The target is Immunity protein 51 from Mycobacteriaceae.

Target sequence: MSADERRFWRTDTCSVWVGYDDDGALVFTGEDSGHLDGYEYEVTVGADQFDELRRALGADPAADVVDLVCRHAEEIMARGERTWLHDRGIERGFRSY

Starting binder sequence: NKLEEKERAKELIRKLYRNAEHPKRGGAINVKMSKSEISKEDRELLLRYTKRAKGPSFFEAKNKKGETMFILEIDEDFAFKVLFN

Structure prediction before any mutation:
């Protein structure tokens, strides 16, 4: 977890942070404490996808993507970050621990 | 055929949704399953369906004990359309 991570989303059973990794990729880091002992995960969007992310959110081509997704957190989490990205054809990685 | 497979996937989602727990992460519902709770055939069906469909996603995760589980992520709007259509 980087020192510059921002709190992105929180519910009774889920907490998600967002920031950049060392390669400049956008990373959502989540912790789910629910059924089946819960899980911890990362959803990663490479910098090569940032223009598509900006277009999907109607943003300036130079917009900082961490700030951008935080402003749209309710829209994104209405579907879930993985699902929201998938629906828009934005490539992402997924890892759980 | 594709139409028949699509209908089988929707029926499976209806069944799984009925077992979903109440309130989840934002507007999304995460239906979590162990390996014993969903057959390999049904996993493959959901993977094929969700690859093309908008609204649902289906993926593998590891729980905190390192055990494999499967997650179907849907929202109430998709569930309503699937359950009542």
């Amino acid at each position: 977890m980087s020192a510059d991570e921002r709190r992105f989303w929180r519910t009774d059973t889920c907490s998600v942070w967002v920031g950049y990794d060392d390669d400049g990729a956008l990373v959502f880091t989540g912790e789910d404490s629910g059924h089946l002992d819960g899980y911890e995960y990362e959803v990663t969007v490479g910098a090569d996808q940032f223009d598509e992310l900006r277009r999907a959110l109607g943003a300036d081509p130079a917009a900082d993507v961490v700030d951008l997704v935080c402003r749209h957190a309710e829209e994104i989490m209405a579907r879930g970050e993985r699902t929201w990205l998938h629906d828009r054809g934005i490539e992402r990685g997924f890892r759980s621990y | 055929n594709k139409l028949e497979e699509k209908e089988r996937a929707k029926e499976l989602i209806r069944k799984l949704y009925r077992n979903a727990e109440h309130p989840k992460r934002g507007g999304a519902i995460n239906v979590k399953m162990s390996k014993s709770e969903i057959s390999k055939e049904d996993r493959e069906l959901l993977l094929r369906y969700t690859k093309r469909a908008k609204g649902p996603s289906f993926f593998e995760a590891k729980n905190k004990k390192g055990e494999t589980m499967f997650i179907l992520e849907i929202d109430e709007d998709f569930a309503f359309k699937v359950l009542f259509n």

Nothing here is measured: the structures and the effects on binding are all computed predictions.

## Mutant 1

Gly27Met adds a side chain to a binder loop glycine that forms a backbone-to-backbone hydrogen bond with target Met77. If it is introduced, binding is predicted to stay about the same. The bond persists and the methionine rests against target Ala78, apparently adding too little to matter. The starting design remains the best so far.

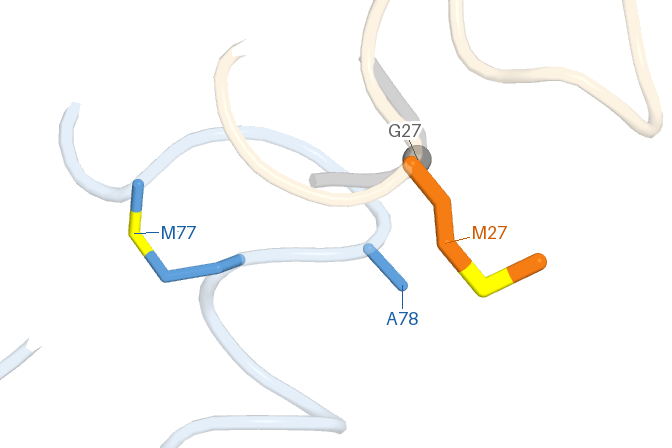
Gly27Met beside target Met77 and Ala78, with the old residue in gray, the new one in orange and the target in blue. Throughout, dashed lines are the polar contacts of just the one model drawn; the text goes by what most predictions agree on, which may be fewer bonds.

## Mutant 2

Asp75Gly removes a binder loop side chain that lies against target Arg79 and forms a salt bridge with it. The predicted interface is far better than that of the starting design. Glycine only grazes target Ala78 and Arg79, while binder Ala28 gains a backbone hydrogen bond with target Met77. A smaller, more flexible residue may let the binder settle against this helix, outweighing the lost salt bridge. The replacement is carried forward.

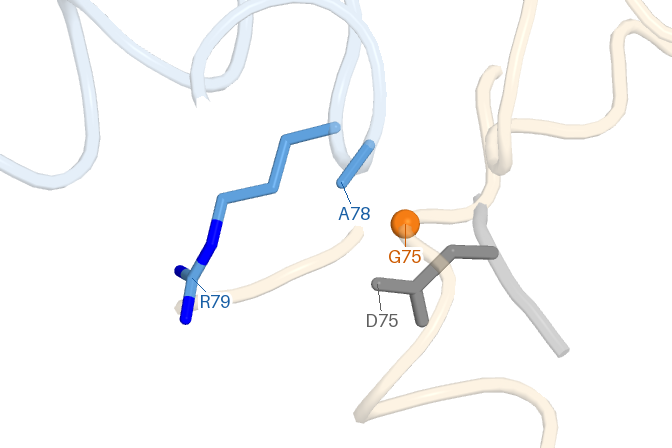
Asp75Gly beside target Ala78 and Arg79.

## Mutant 3

Pro23Glu + Ser34Arg changes the binder's first and second strands, where the old residues just brush target Thr13 and Leu36, respectively. This mutant's predicted affinity is higher than that of the best design so far. Glu23 meets target Gly34 and His35 and hydrogen-bonds to the His35 backbone, despite nearing the negative Asp32. Arg34 leans on target Leu36. The longer side chains probably improve coverage of this loop, though neither can be credited alone. Both are kept.

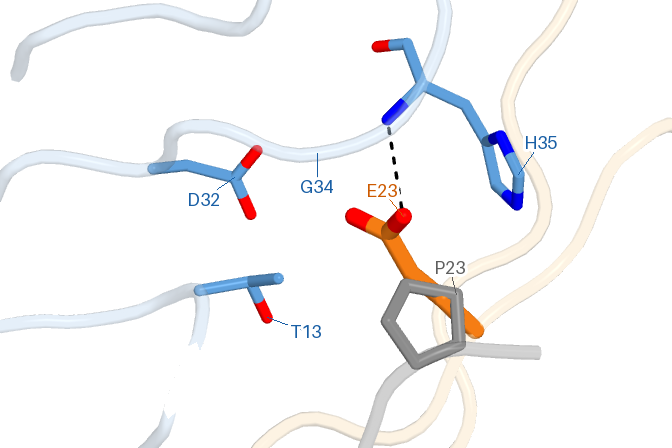
Pro23Glu with target Thr13, Asp32, Gly34 and His35.

## Mutant 4

Ser57Thr + Ala61Leu enlarges two residues in the binder's third strand. Ser57 hydrogen-bonds to target Thr83, and Ala61 sits against target Tyr39. With this pair, the modelled complex seems far more loosely bound. No reliable binding arrangement emerges, so new contacts cannot be read. Leucine may crowd Tyr39, but this mutant does not separate the two replacements. The pair is dropped.

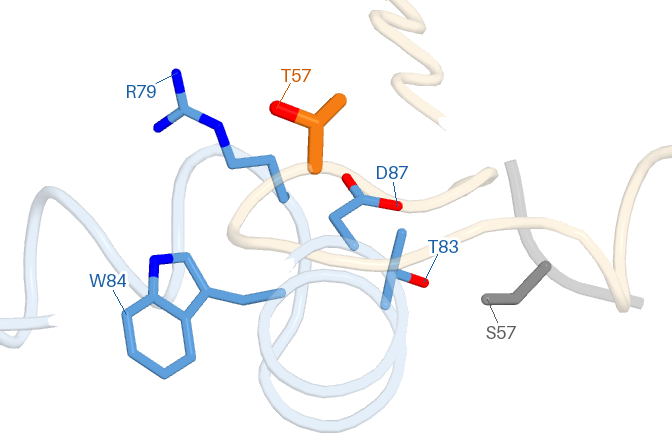
Ser57Thr overlaid on the earlier design's pose, with target Arg79, Thr83, Trp84 and Asp87.

## Mutant 5

Glu23Asp + Met69Arg shortens the binder's acid beside target Gly34 and His35, and replaces a fourth-strand methionine lying on target Leu36 and Tyr39. If both are introduced, binding is expected to weaken. Asp23 keeps the earlier contacts and adds a hydrogen bond to His35. Arg69 still touches Leu36 and bonds to its backbone, but leaves Tyr39. Losing that hydrophobic contact is a plausible cause, and the pair is set aside.

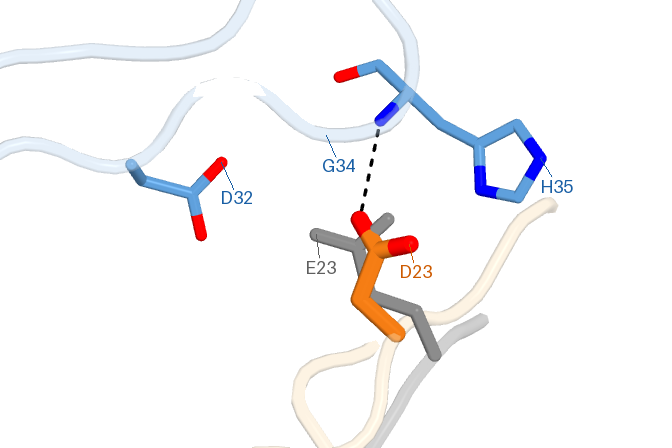
Glu23Asp beside target Asp32, Gly34 and His35.

## Mutant 6

Lys62Phe + Asp77Glu alters the binder's third strand and third helix. Lys62 touches target Tyr97 and hydrogen-bonds through its backbone to Ser96, while Asp77 forms a salt bridge with target Arg79. The predicted interface is about equal to that of the best design so far. Phenylalanine rests on Ser96 instead of Tyr97, but the backbone bond and salt bridge survive, which may explain the tolerance. Neither replacement is kept.

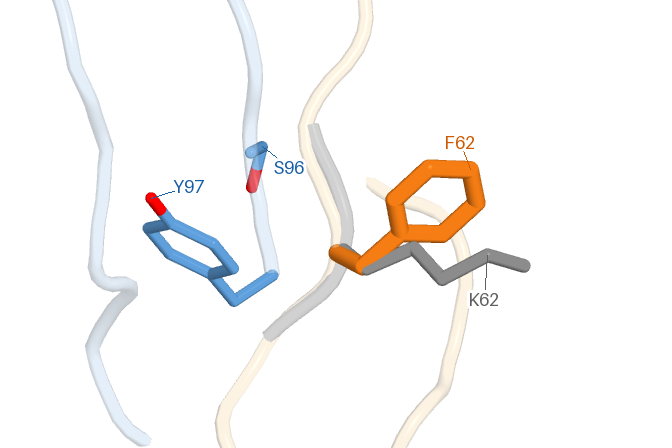
Lys62Phe beside target Ser96 and Tyr97.

## Mutant 7

Ala61Gln + Gly75Ile enlarges the binder's strand alanine on target Tyr39 and its loop glycine near target Ala78 and Arg79. The computed affinity is far lower than that of the best design so far, and the binder cannot be placed reliably. Both positions may need small residues, which would fit the earlier results with Leu61 and Asp75. The pair is discarded.

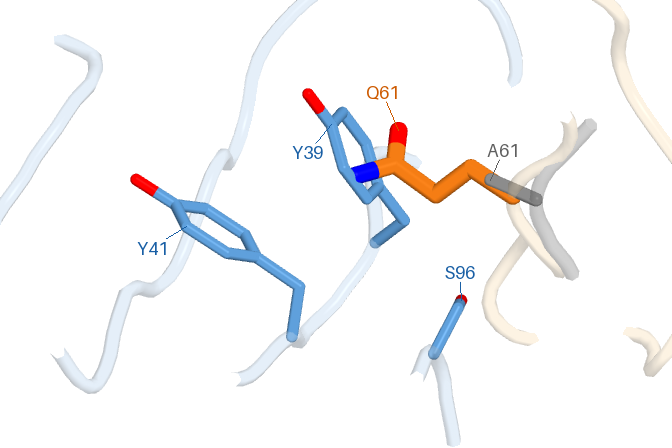
Ala61Gln overlaid on the earlier design's pose, with target Tyr39, Tyr41 and Ser96.

## Mutant 8

Glu23Ser + Phe59Lys replaces the binder's glutamate at target Gly34 and His35, along with a third-strand ring nestled against target Arg82 and Phe94. With these replacements, the predicted complex seems far looser, and its geometry is uncertain. Lysine would remove aromatic packing and bring positive charge near Arg82, a likely penalty, although the serine may contribute. Neither is retained.

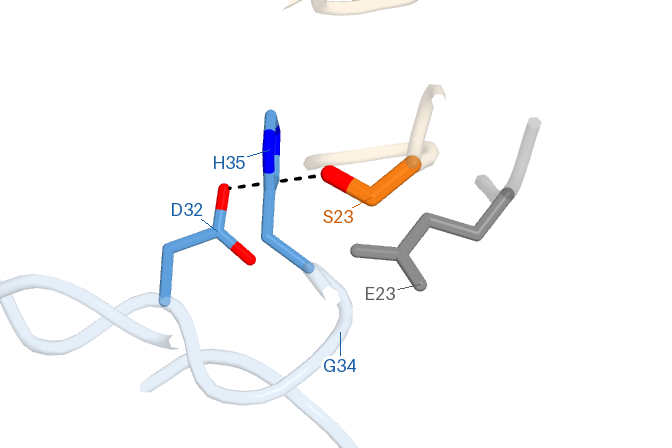
Glu23Ser with target Asp32, Gly34 and His35.

## Mutant 9

Gly55Tyr + Asn63Asp changes two hydrogen-bonding binder residues. The loop backbone at Gly55 bonds to target Asp87, while Asn63, in the third strand, bonds to the backbone of target Leu36 and touches Asp37. If the pair is introduced, binding is predicted to weaken greatly, leaving no trustworthy arrangement. Tyrosine could strain the loop, and aspartate could repel Asp37. The best design so far stands.

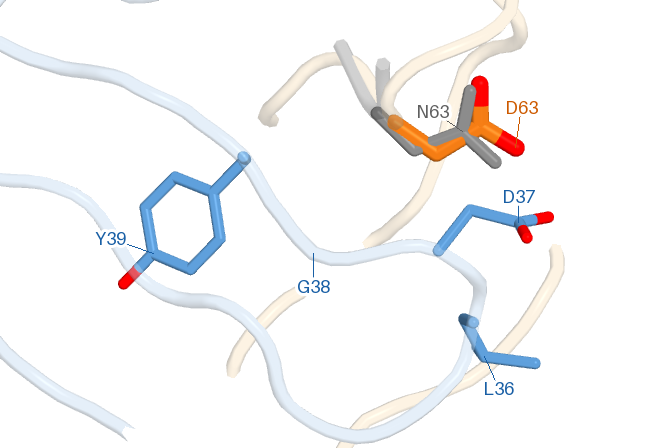
Asn63Asp overlaid on the earlier design's pose, with target Leu36, Asp37, Gly38 and Tyr39.

## Mutant 10

Lys64Leu + Met69Leu puts two leucines into the binder. Lys64, in a loop, forms a salt bridge with target Glu31 and a backbone hydrogen bond with Gly38, and lies along Gly38 to Glu40. Met69 covers target Leu36 and Tyr39. The predicted interface is far worse than that of the best design so far, with no dependable contacts to inspect. Leucine cannot supply lysine's charge, and its branched shape may fit less well than methionine. Both replacements are dropped.

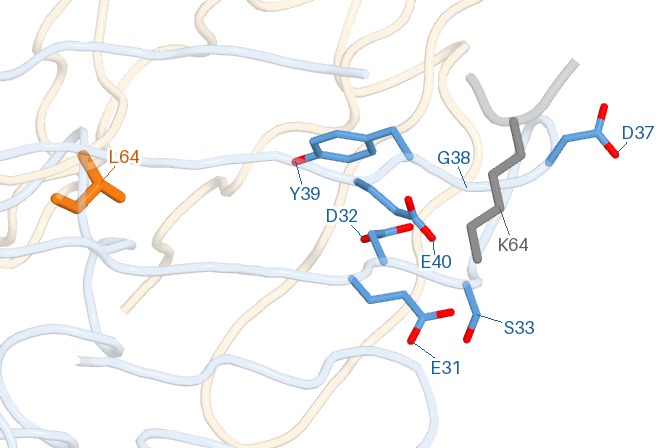
Lys64Leu overlaid on the earlier design's pose, with target residues including Glu31, Gly38, Tyr39 and Glu40.

## Mutant 11

Gly26Asp + Glu73Val replaces a binder loop glycine that skims target Trp9 and Met77, and a fourth-strand glutamate hydrogen-bonded to target Thr83. The modelled affinity is far below that of the best design so far, and the binder's position is unresolved. Valine's side chain cannot make that hydrogen bond, while aspartate may fit poorly beside two largely nonpolar residues. The pair is not kept.

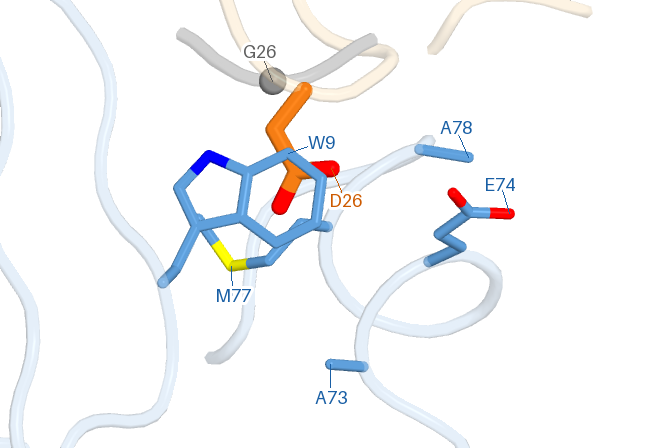
Gly26Asp overlaid on the earlier design's pose, with target residues including Trp9, Glu74 and Met77.

## Mutant 12

Asn30Glu + Glu73Tyr changes a second-strand binder residue in faint contact with target Tyr39, plus the glutamate bonded to target Thr83. With both, the computed complex seems much more loosely bound. Each new side chain hydrogen-bonds to Tyr39, but the Thr83 bond disappears and Glu30 approaches the negative charge of target Asp32. The extra bonds apparently do not repay those costs, and the mutant is set aside.

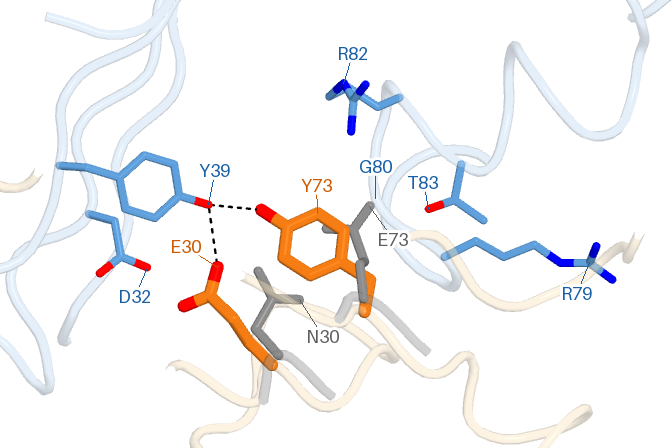
Asn30Glu + Glu73Tyr with target residues including Asp32, Tyr39, Arg82 and Thr83.

## Mutant 13

Lys32His replaces a second-strand binder lysine that forms a salt bridge with target Asp32, bonds to the His35 backbone and touches His35 and Leu36. If it is introduced, binding is expected to stay about the same. Histidine keeps the packing but neither polar link, and nearby contacts rearrange. This suggests that packing matters more here than charge. Lysine stays in the best design so far.

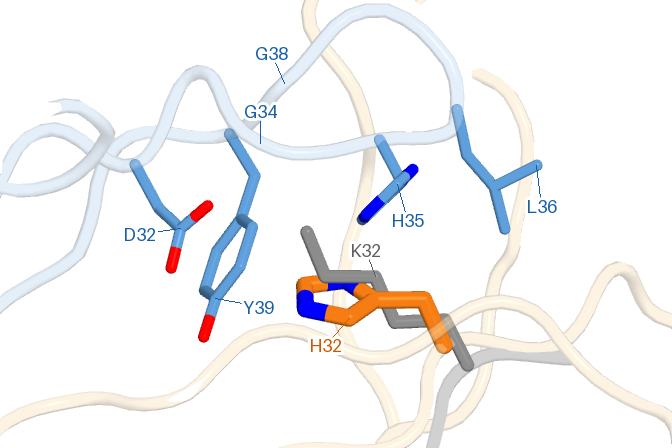
Lys32His with target residues including Asp32, His35 and Leu36.

## Mutant 14

Lys32Phe + Ser57Thr replaces the same binder lysine at target Asp32, His35 and Leu36, and the serine bonded to target Thr83. The predicted interface is better than that of the best design so far. Phe32 lies against target His35, Leu36 and Tyr39. Thr57 keeps the hydrogen bond and adds packing with target Thr83 and His86.

Broader nonpolar contact probably helps, though each replacement's share is unknown. Threonine's presence here also points to Leu61 as the likelier problem in mutant 4. Both replacements are carried forward.

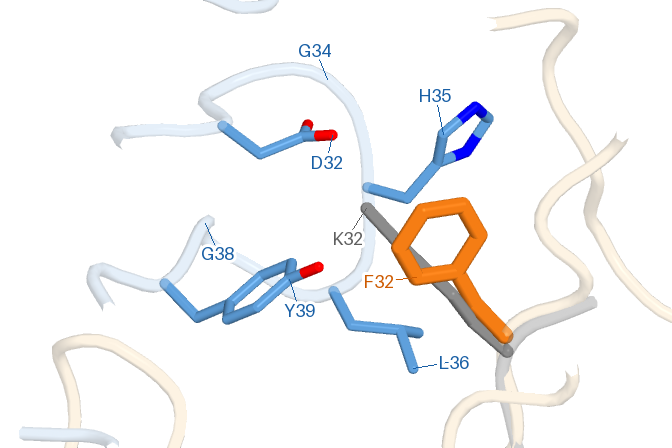
Lys32Phe with target residues including Asp32, His35, Leu36 and Tyr39.

## Mutant 15

Arg25Met + Glu76Arg alters the binder's first strand and third helix. Arg25 touches target Cys14 and Met77, hydrogen-bonds to Tyr41 and forms a salt bridge with Glu81. Glu76 shares a backbone hydrogen bond with target Ala78. The predicted affinity is lower than that of the best design so far. Arg76 keeps its backbone bond and rests on Ala78. Met25 touches target Trp9, Cys14 and Met77 but loses both polar links, the likelier cause. Neither is kept.

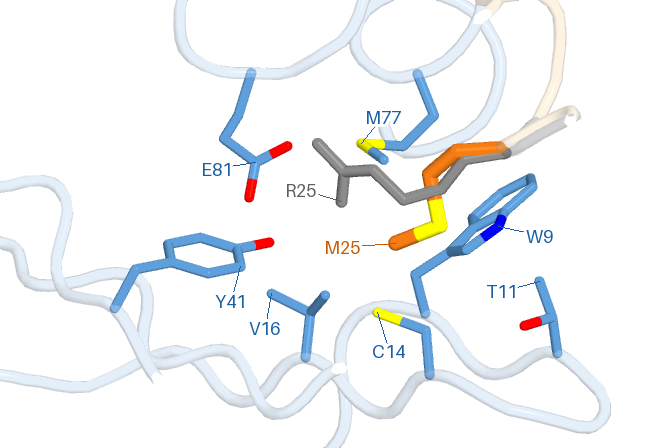
Arg25Met with target residues including Trp9, Cys14, Tyr41, Met77 and Glu81.

## Mutant 16

Glu23His + Glu73His exchanges two binder acids for histidines. Glu23 now hydrogen-bonds to target Thr13 and touches His35. Glu73 lies against target Gly80, bonds to both the side chain and backbone of Thr83, and forms a salt bridge with Arg82. With the histidines, the modelled complex seems far looser and has no well-defined arrangement. A mostly neutral ring probably cannot sustain the Glu73 network, although position 23 may also matter. The pair is dropped.

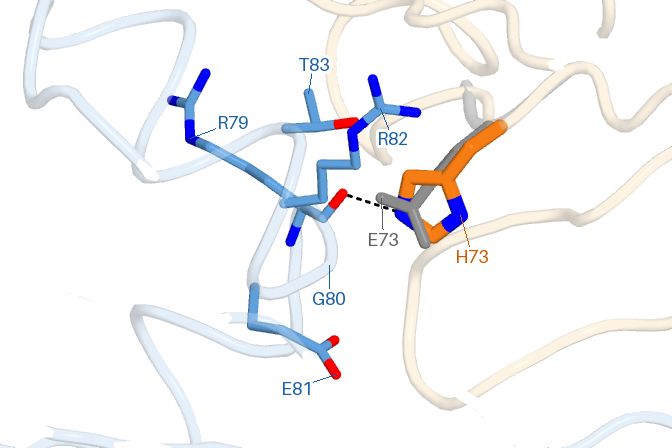
Glu73His beside target Arg79 through Thr83.

## Mutant 17

Lys64His + Glu73His replaces the binder lysine now paired with target Glu31 and Glu40, and the glutamate linked to target Arg82 and Thr83. If both are introduced, binding is predicted to weaken sharply, and the resulting contacts are too uncertain to interpret. Removing complementary charges at two separate sites is a plausible explanation. The best design so far is unchanged.

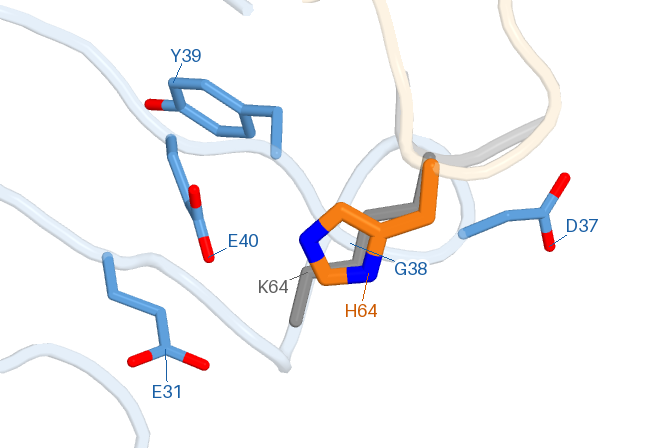
Lys64His with target Glu31 and Asp37 through Glu40.

## Mutant 18

Gly55Arg + Glu73Asp enlarges the binder loop residue whose backbone bonds to target Asp87, and shortens the acid at target Arg82 and Thr83. The predicted interface is far worse than that of the best design so far, with no credible placement of the binder. Aspartate keeps the charge but may lack the reach, or the loop may depend on glycine's flexibility. Neither replacement is retained.

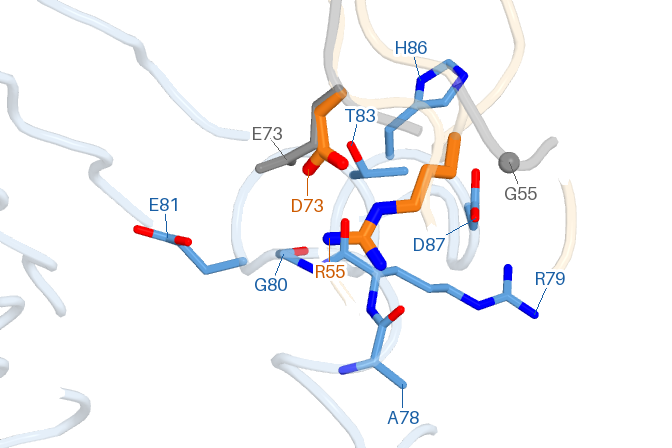
Gly55Arg + Glu73Asp overlaid on the earlier design's pose, with target residues including Gly80, Thr83, His86 and Asp87.

## What the predictions favor

The best design overall is mutant 14, which carries Pro23Glu + Lys32Phe + Ser34Arg + Ser57Thr + Asp75Gly. Its interface is modelled with confidence, and it is predicted to bind far better than the starting design.

Final binder sequence: NKLEEKERAKELIRKLYRNAEHEKRGGAINVFMRKSEISKEDRELLLRYTKRAKGPTFFEAKNKKGETMFILEIGEDFAFKVLFN

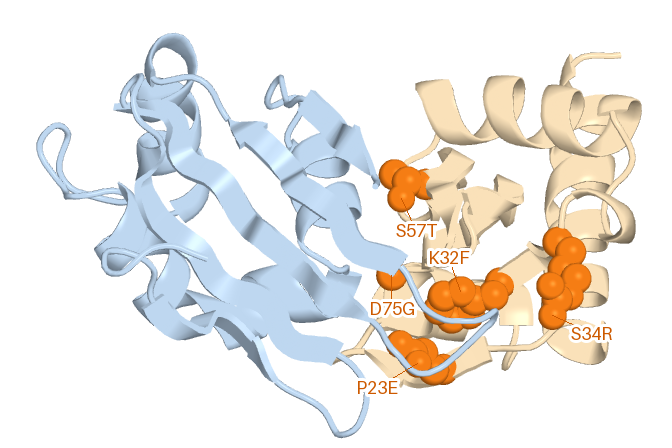
The whole final complex, with the target in pale blue, the binder in pale orange and side chains that differ from the start as orange spheres.

The predictions favor a binder that covers the target's nonpolar patches. Binder Phe32, Met69, Ile71 and the small Ala61 gather around target Tyr39, with the first two also reaching Leu36, while Phe59 lies against target Arg82 and Phe94. Around this packing, they favor long, complementary charged side chains: binder Arg25 for target Glu81 and Tyr41, Lys64 for target Glu31 and Glu40, and Glu73 for target Arg82 and Thr83. Binder Glu23, Arg34 and Thr57 extend the contact, though each arrives as half of a pair.

The clearest single preference is for glycine over aspartate at binder position 75, even at the price of a salt bridge. Positions 27, 62 and 77 tolerate the replacements tried without gain. The predictions disfavor added bulk at binder positions 26, 55, 61 and 75, positive charge in place of Phe59 or Met69, acids at 30 or 63 near the target's aspartates, and the loss of Arg25, Lys64 or Glu73. These warnings all rest on paired replacements, so the blame on any one position remains an inference.